Q: Which surface of the target does this nanobody cover?

A: The target is a putative pterin-4-alpha-carbinolamine dehydratase from Rhodospirillales. The nanobody lies across the end of an early helix, the loop that follows it and the neighboring strands. All structures and binding outcomes here are computed, with no experiment behind them.

Q: The target sequence is: MAKLDTSTIEAALADLPGWTLAEDGLSIARSYKFRDFNAAFGFMGRVALMAEKMDHHPEWFNVYNKVDVTLTTHSDGGVTQKDIDLARFIEAIKS

The starting nanobody is: QVQLVESGGGLAKPGGSLRLSCVATGTIFRLVSMGWYRQAPGKDRELVAEIFSRGMIEYADSVKGRFTISRDDAKNAVYLQMSDLKSEDTAVYYCNIQEAVVIRGRPRFADYWGQGTRVTVSS

Predicted starting complex, target first:
């Protein structure tokens, strides 16, 4: 899987409101806020099932009702189509 | 240190209008979004409208077509024009800024909140 250039990433992000490219260009990220921990954990559970099916997993951080999601492809040292694809699935999952 | 000052809340009648303002001061490392949330008594805080640093805008379904979010970069301000107000819009409205920060080499997000400005819509 080849690392995408910045213009390609930015074009993909036009359809992914709330997702941003990191300053170093090596990851994309979004923050989610939920009503409570139950809702946040349920979201993470659904994302985890999809991530396992895709064999591509997020870096993420959860405190109570907040989930910060970061996507990057470590083996390619940056953002690939896998990261874009997972971001799209995550947006489809959020209730 | 980012500080948010909100204004524009108050009492309105159904069908009326109010304009909320929020001015941000301080140093913002990397702005992700500015927006408005609200919390009615006994309910959870909910998104009303959000404008991202790249200009994309999201609205809650309940306010689409009635509320308009805008930004004035010269004043470092975000506004919420509320029209056709309904009793359901009664809430404390909070300005929010989201900033991307780096902790241990990884992107994280920090939120800054205003003190809230009360909007009451009643006949």
């Amino acid at each position: 899987m080849a690392k995408l250039d910045t213009s390609t990433i930015e074009a993909a992000l036009a359809d992914l409101p709330g997702w941003t490219l990191a300053e170093d260009g090596l990851s994309i990220a979004r923050s989610y806020k939920f009503r409570d921990f139950n809702a946040a954990f349920g979201f993470m559970g659904r994302v985890a099932l999809m991530a396992e099916k895709m064999d591509h997993h997020p870096e993420w951080f959860n405190v109570y009702n907040k989930v910060d999601v970061t996507l990057t492809t470590h083996s390619d040292g940056g953002v690939t189509q896998k990261d874009i694809d997972l971001a799209r699935f995550i947006e489809a999952i959020k209730s | 240190q980012v500080q948010l000052v909100e204004s524009g809340g108050g009492l309105a009648k159904p069908g009326g209008s109010l304009r909320l303002s929020c001015v941000a001061t301080g140093t913002i490392f990397r702005l992700v979004s500015m927006g408005w949330y609200r919390q009615a008594p006994g309910k959870d805080r909910e998104l009303v409208a959000e404008i991202f640093s790249r200009g994309m805008i999201e609205y809650a379904d309940s306010v689409k077509g009635r509320f308009t979010i805008s930004r004035d970069d010269a004043k470092n301000a975000v506004y919420l024009q509320m029209s056709d107000l309904k009793s359901e819009d009664t809430a404390v409205y909070y300005c929010n800024i989201q900033e991307a920060v780096v902790i241990r080499g990884r992107p994280r997000f920090a939120d800054y909140w205003g003190q809230g400005t009360r909007v009451t819509v009643s006949s």

Numbering is sequential along each chain, with no antibody scheme. The first round is E58N, in the binder's CDR2, where Glu58 rests against target Pro17. Is it likely to strengthen binding?

A: No, it probably weakens it greatly. The variant has no reliable pose. Asparagine is shorter and uncharged, so reach or charge may matter here. The starting nanobody remains the working design, on which the next round builds.

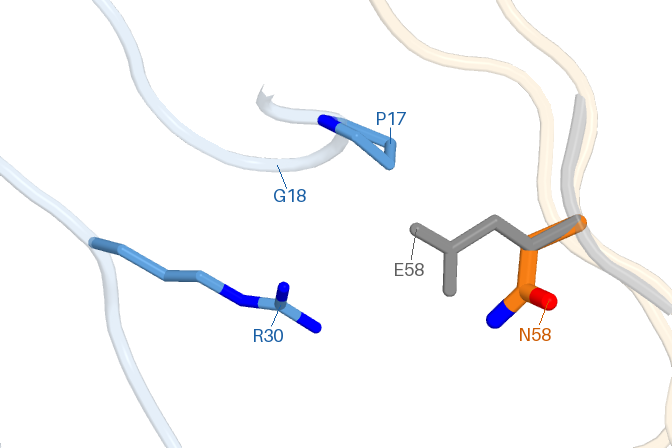
E58N overlaid on the earlier pose near Pro17, Gly18 and Arg30, with the old side chain gray, the new one orange and target residues blue. In every panel, a dashed line is a polar contact in that particular model; the discussion ignores those that don't recur across predictions.

Q: Binder Phe52, in CDR2, lies on target Pro17 and Gly18, while Arg108, in CDR3, lies on target Phe61. True or false: F52S/R108S would boost affinity.

A: False; predicted affinity drops sharply, and the placement becomes uncertain. Serine offers little surface in place of either large side chain, though the two effects cannot be separated.

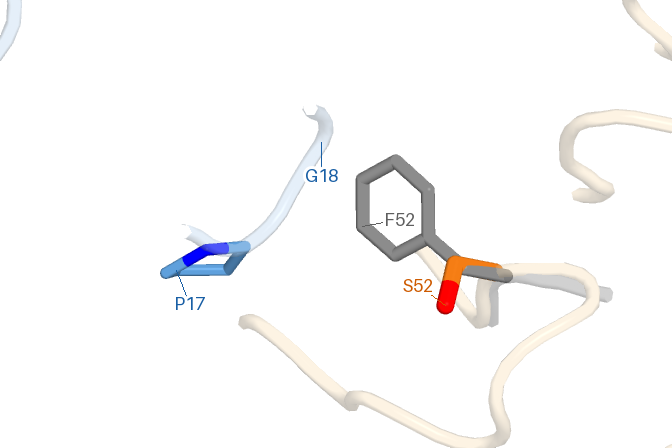
F52S overlaid on the earlier pose, beside target Pro17 and Gly18.

Q: In the binder, Phe29 of CDR1 has no steady contact, Arg54 of CDR2 forms a salt bridge with target Glu10, and Glu58 touches Pro17. What is the expected affinity change for F29S/R54K/E58L?

A: A large decrease, with no dependable pose. Lysine keeps the positive charge, while leucine removes an acid. Losing Glu58 may contribute again, but any of the three could be responsible.

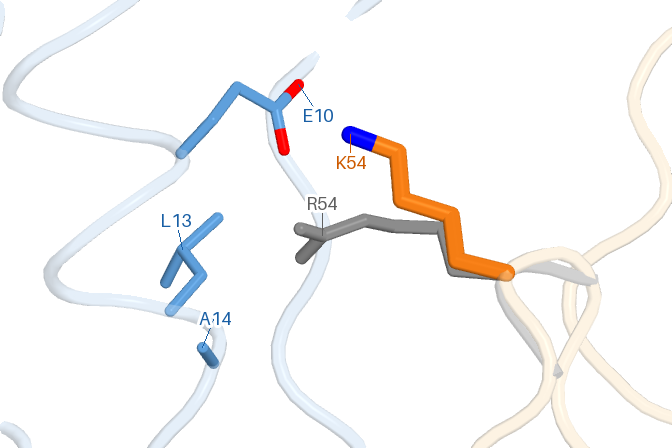
R54K overlaid on the earlier pose, near target Glu10, Leu13 and Ala14.

Q: F52S/R54L replaces the binder's ring on Pro17 and Gly18 and its salt bridge to Glu10. Describe the change in predicted affinity.

A: It falls steeply, and the binder finds no clear position. Giving up packing and polar contacts together may loosen CDR2. The working design is still the starting one.

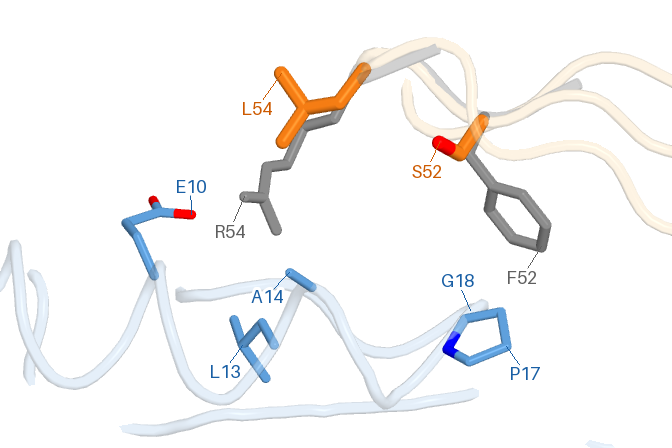
R54L and F52S overlaid on the earlier pose, near target Glu10, Pro17 and Gly18.

Q: Binder Phe52 covers Pro17 and Gly18. In CDR3, Gln98 grazes target Ser31 and Lys33, and Pro107 sits on Thr70. Is F52Y/Q98M/P107I likely to strengthen binding?

A: Yes, likely by a large margin. Tyr52 stays on Gly18 and adds a hydrogen bond to target Arg30, Met98 packs against Ser31, and Ile107 meets Ala29. Elsewhere, binder Tyr37 trades its hydrogen bond to Lys33 for packing, and binder Arg30 leaves Glu23. Better nonpolar cover of the strand and the new bond may both help, but no substitution can take sole credit. All three enter the working design.

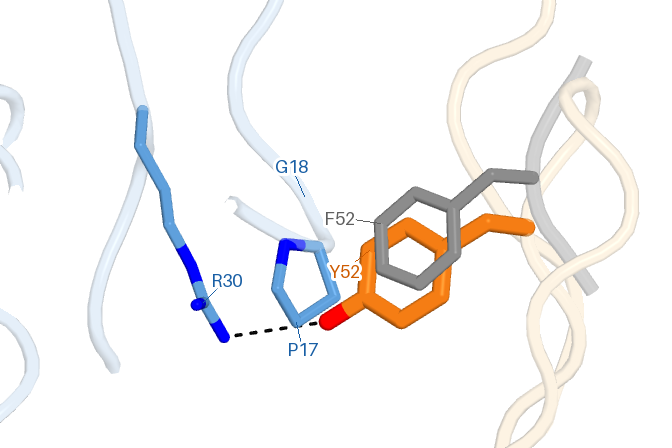
F52Y beside target Pro17, Gly18 and Arg30.

Q: Ala110, in the binder's CDR3, only brushes target Lys66. True or false: A110L would boost affinity.

A: False; modelled affinity goes down. Leucine makes the same faint contact, so its bulk buys no packing. The contacts do not explain the loss.

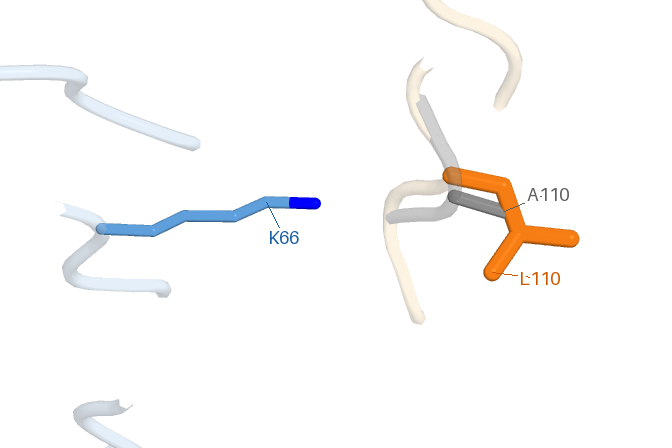
A110L beside target Lys66.

Q: Binder Arg54 now pairs with Glu10, packs against Leu13 and hydrogen-bonds to the backbone of Leu13 and Trp19. What is the expected affinity change for R54Y?

A: A large decrease, with no trustworthy pose. A bulky, rigid ring is probably ill suited to reaching the backbone groups where the target's helix ends.

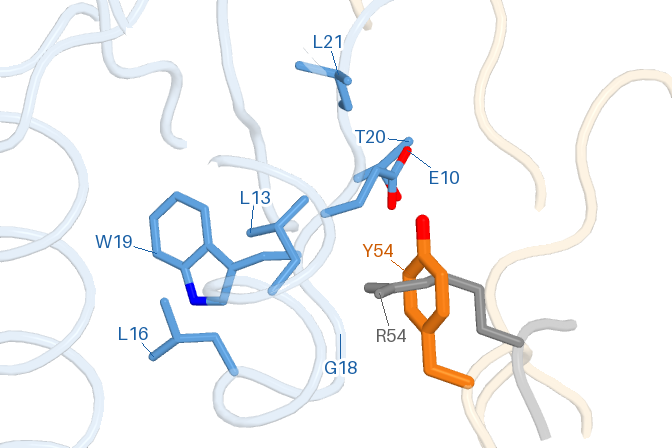
R54Y with target residues including Glu10, Leu13 and Trp19.

Q: Phe109, in the binder's CDR3, lies over target Ala29, Arg30, Ser31 and Asp68, and its backbone bonds to Lys66 and Asp68. Describe the change in predicted affinity from F109Y.

A: It falls a long way, and the pose becomes unreliable. Only a hydroxyl is added, which suggests a closely fitted site with no room or partner for it.

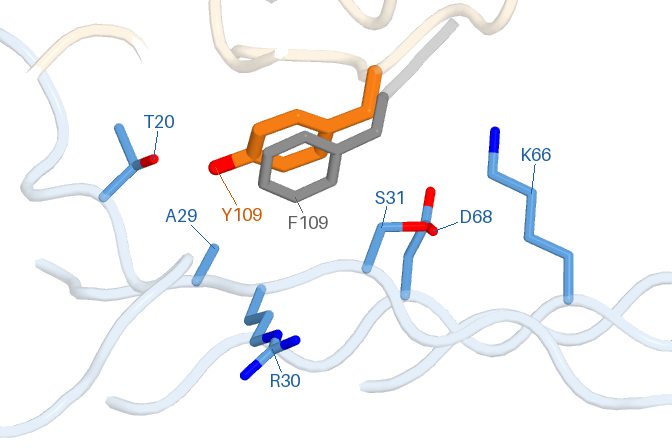
F109Y overlaid on the earlier pose, among target Ala29, Arg30, Ser31, Lys66 and Asp68.

Q: Binder Tyr52 touches Gly18 and bonds to target Arg30, Met56 of CDR2 rests on Pro17, and Met98 on Ser31. Is Y52D/M56R/M98L likely to strengthen binding?

A: No, it probably weakens it. Arg56 keeps Pro17 and bonds to the Ala14 backbone, and Leu98 keeps Ser31, but Asp52 only skims Pro17 and Gly18. The missing ring is a plausible cause, though it is not tested alone.

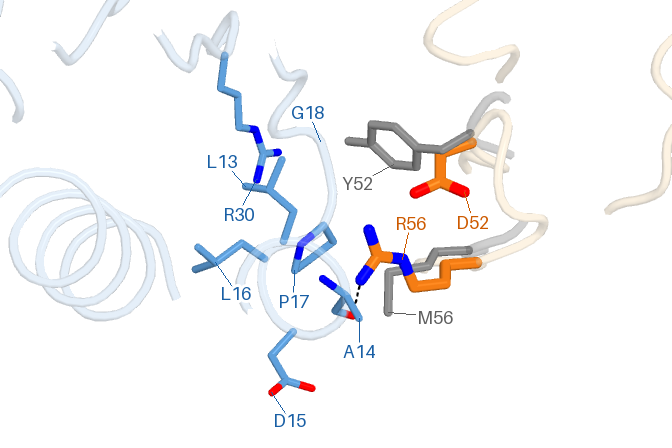
M56R and Y52D near target Ala14, Pro17, Gly18 and Arg30.

Q: R54M/F109I changes the binder's arginine at the helix end and its ring on the strands around Ala29 and Asp68. True or false: this would boost affinity.

A: False; predicted affinity goes far down, leaving no settled pose. Methionine cannot supply arginine's hydrogen bonds, and isoleucine lacks a flat face. Either could be enough.

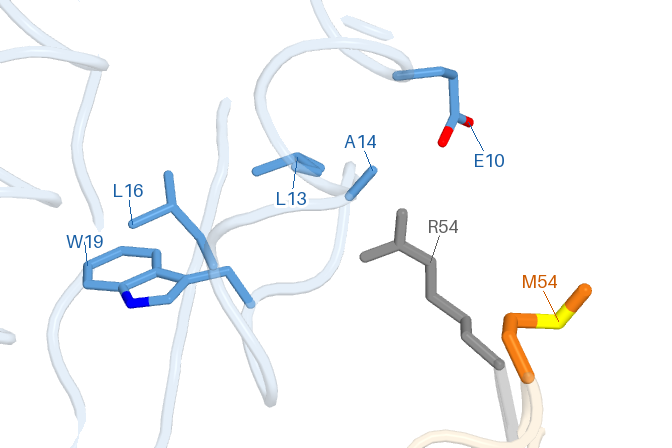
R54M overlaid on the earlier pose, near target Glu10, Leu13 and Trp19.

Q: Binder Leu31, in CDR1, has no steady contact, and Arg54 still engages Glu10, Leu13 and Trp19. What is the expected affinity change for L31P/R54N?

A: An increase. Asn54 gives up the salt bridge and hydrogen-bonds to the backbone of Leu13, Ala14 and Leu16. Binder Met56 gains Asp15 and Leu16, and binder Arg30 bonds to Thr20. A short amide seems well suited to capping the helix end, although Pro31, which makes no steady contact either, could help by shaping its loop. Both join the working design.

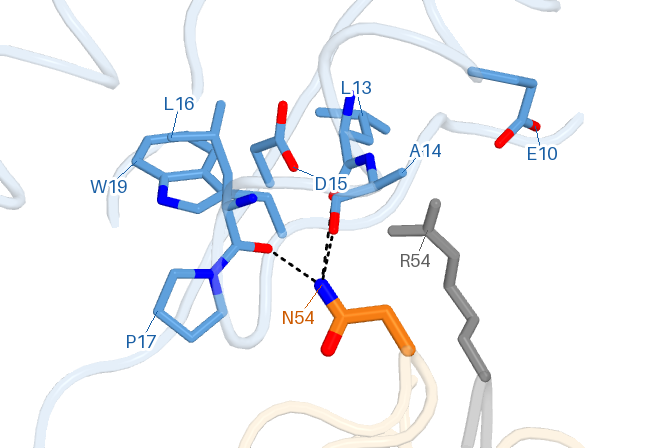
R54N near target Glu10, Leu13, Ala14 and Leu16.

Q: Ala100, in the binder's CDR3, makes slight contact with target Thr20. Describe the change in predicted affinity from A100L.

A: It falls sharply. Leu100 does pack against Thr20, but binder Asn54 loses its bond to Ala14, Met56 leaves Leu16, and Tyr37 switches from packing on Lys33 to hydrogen bonding. The larger side chain may wedge the binder out of position.

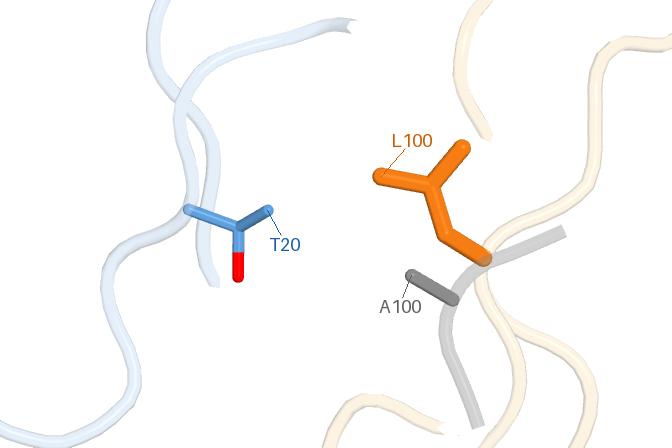
A100L beside target Thr20.

Q: At this point binder Tyr52 contacts Pro17, Gly18 and target Arg30, Glu58 forms a salt bridge with Lys94, and Phe109 spans Thr20 and the strands. Is Y52T/E58D/F109V likely to strengthen binding?

A: No, it probably weakens it severely, and no convincing pose emerges. All three side chains shrink, plausibly leaving gaps under both former rings and the acid short of Lys94.

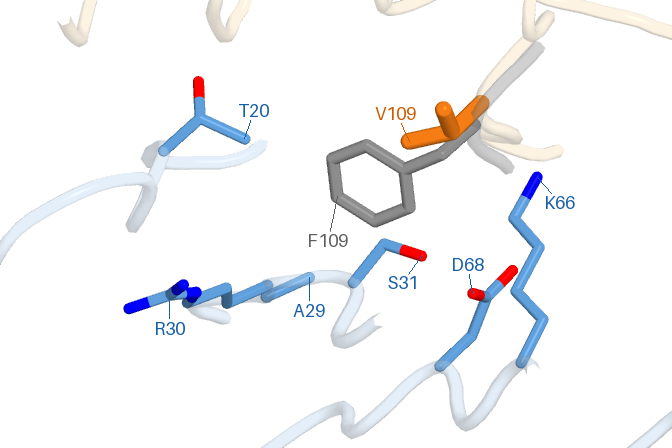
F109V overlaid on the earlier pose, among target Thr20, Ala29, Ser31 and Asp68.

Q: Val102, in the binder's CDR3, has no lasting contact with the target. True or false: V102E would boost affinity.

A: True, predicted affinity goes up. Glu102 packs against Ala22 and Glu23 and hydrogen-bonds to the Glu23 backbone. Those new contacts apparently outweigh having two negative charges close together. It joins the working design.

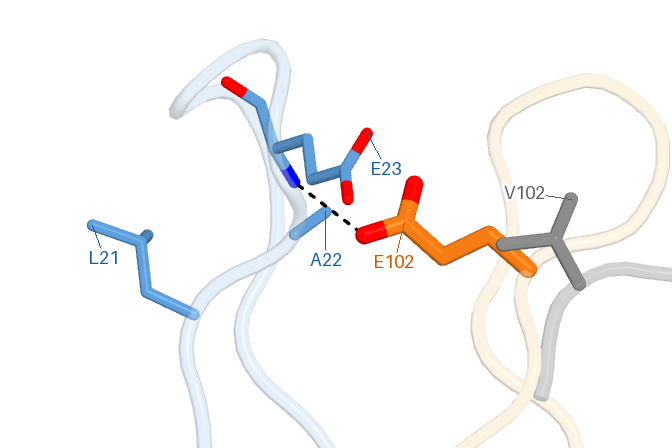
V102E beside target Leu21, Ala22 and Glu23.

Q: Binder Tyr52 packs around Pro17 and bonds to target Arg30, Met56 covers Asp15, Leu16 and Pro17, and Ala110 grazes Lys66. What is the expected affinity change for Y52F/M56L/A110L?

A: None to speak of. Phe52 and Leu56 preserve the packing, without the hydroxyl's bond, and Leu110 has no steady partner. Binder Arg30 and Val32 lose Thr20, and Asn96 loses Lys33. The ring at 52 may matter more than its hydroxyl, though opposing effects could cancel. The working design is unchanged.

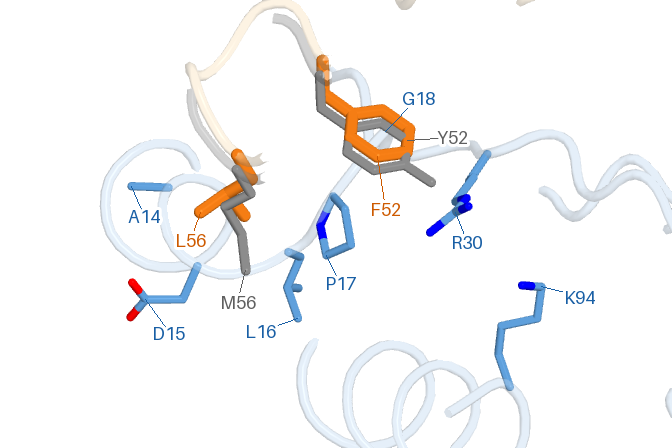
Y52F and M56L near target Asp15, Leu16, Pro17, Gly18 and Arg30.

Q: Binder Tyr52 sits by Pro17 and target Arg30, Asn54 bonds to the helix-end backbone, and Gly105 of CDR3 brushes Ala22, Asp24 and Ser27. Describe the change in predicted affinity from Y52K/N54T/G105E.

A: It falls greatly, and the placement is uncertain. Lysine could repel target Arg30, threonine lacks the amide, and glutamate would bring bulk and like charge near Asp24. Their separate costs are unknown.

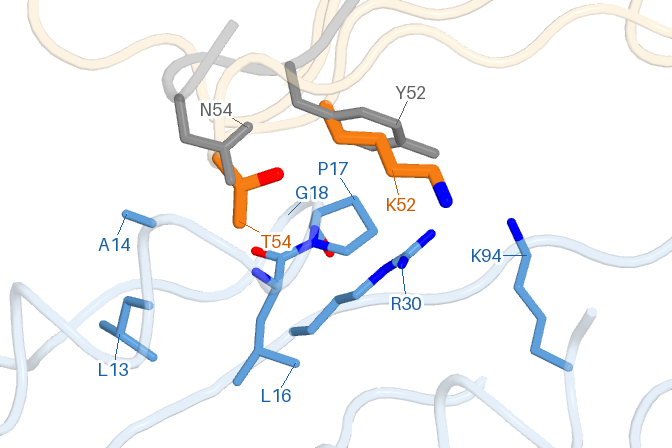
Y52K and N54T overlaid on the earlier pose, near target Leu13, Ala14, Pro17 and Arg30.

Q: Binder Ile107 now packs against Thr20, Ala22 and Ala29. Is I107T likely to strengthen binding?

A: No, it is probably neutral. Thr107 touches those residues and Thr70 only lightly, and binder Phe109 loses its packing on Asp68. The position seems to tolerate a smaller branched side chain. The working design keeps isoleucine.

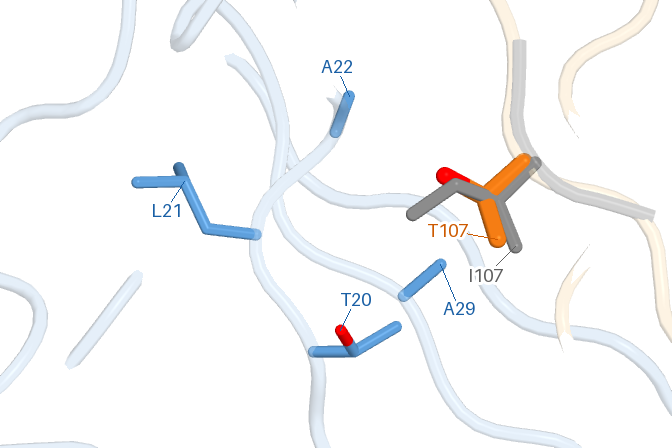
I107T near target Thr20, Ala22 and Ala29.

Q: Binder Met56 covers Asp15 through Pro17, Met98 lies on Ser31 and Lys33, and Ile107 on Thr20, Ala22 and Ala29. True or false: M56W/M98N/I107V would boost affinity.

A: False; computed affinity goes down. Trp56 bonds to the Ala14 backbone but loses Leu16, and Asn98 hardly reaches its partners. Val107 loses Thr20, as do binder Arg30 and Val32, while Asn54 loses its Leu13 bond. Since threonine is tolerated at 107, the other two substitutions are the likelier causes.

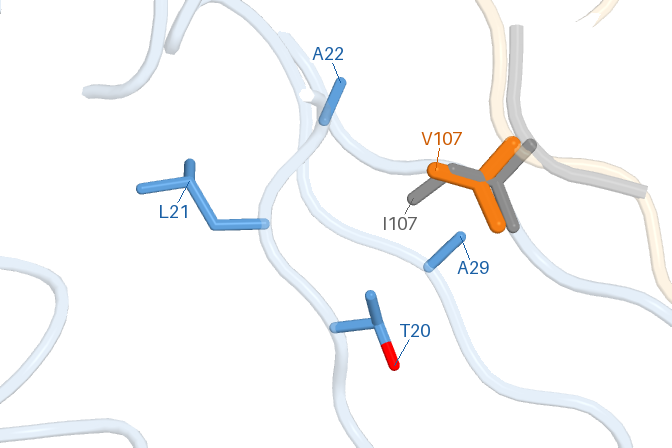
I107V near target Thr20, Ala22 and Ala29.

Q: The binder's Arg30, in CDR1, bonds to Thr20 and the Leu21 backbone. In CDR3, Asn96 bonds to Lys33, and Met98 packs on Ser31 and Lys33. What is the expected affinity change for R30M/N96L/M98N?

A: A decrease. Met30 merely packs on Thr20, while Leu96 and Asn98 only graze Lys33 and Ser31, respectively. Binder Val32, Tyr37 and Asp44 also lose packing. Lost hydrogen bonds and a shorter side chain at 98 may both contribute.

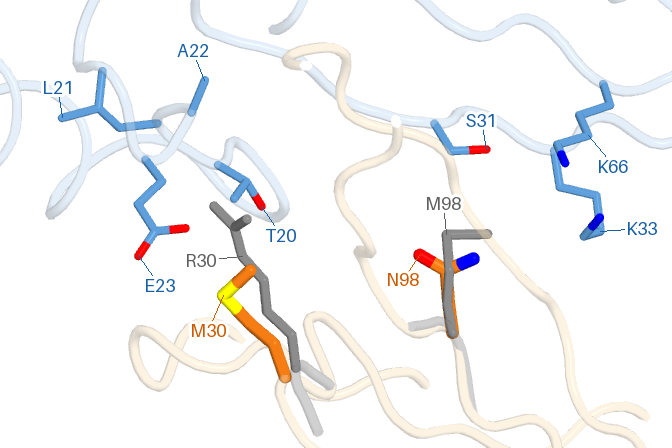
R30M and M98N near target Thr20, Leu21, Ser31 and Lys33.

Q: Which design comes out best overall?

A: The one carrying L31P/F52Y/R54N/Q98M/V102E/P107I. Its interface is confidently modelled, and its predicted binding is far better than at the start.

Its sequence is: QVQLVESGGGLAKPGGSLRLSCVATGTIFRPVSMGWYRQAPGKDRELVAEIYSNGMIEYADSVKGRFTISRDDAKNAVYLQMSDLKSEDTAVYYCNIMEAVEIRGRIRFADYWGQGTRVTVSS

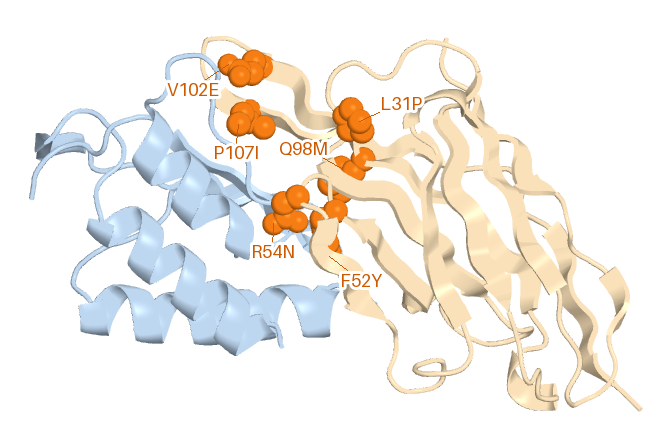
The whole final complex, with the target pale blue, the binder pale orange and side chains that differ from the start as orange spheres.

Q: What does this target want from a binder?

A: In CDR2, the predictions favor an aromatic ring at 52 over target Pro17 and Gly18, asparagine at 54 against the helix-end backbone, methionine or perhaps leucine at 56, and glutamate at 58 within reach of Lys94.

In CDR3, they favor phenylalanine at 109 on the strands, methionine at 98 over Ser31 and Lys33, and glutamate at 102 by the Glu23 backbone. Position 107 accepts isoleucine or threonine. Binder Arg30 and Asn96 supply hydrogen bonds, and the salt bridges from binder Asp44 to Arg35, Arg106 to Glu59, and Asp111 to Lys33 and Lys66 persist, though they are never tested.

The clearest things to avoid, each predicted to weaken binding by itself, are tyrosine at 54 or 109, asparagine at 58, and leucine in place of the small alanines at 100 and 110. Every variant without a ring at 52 also fares worse, though always alongside other substitutions.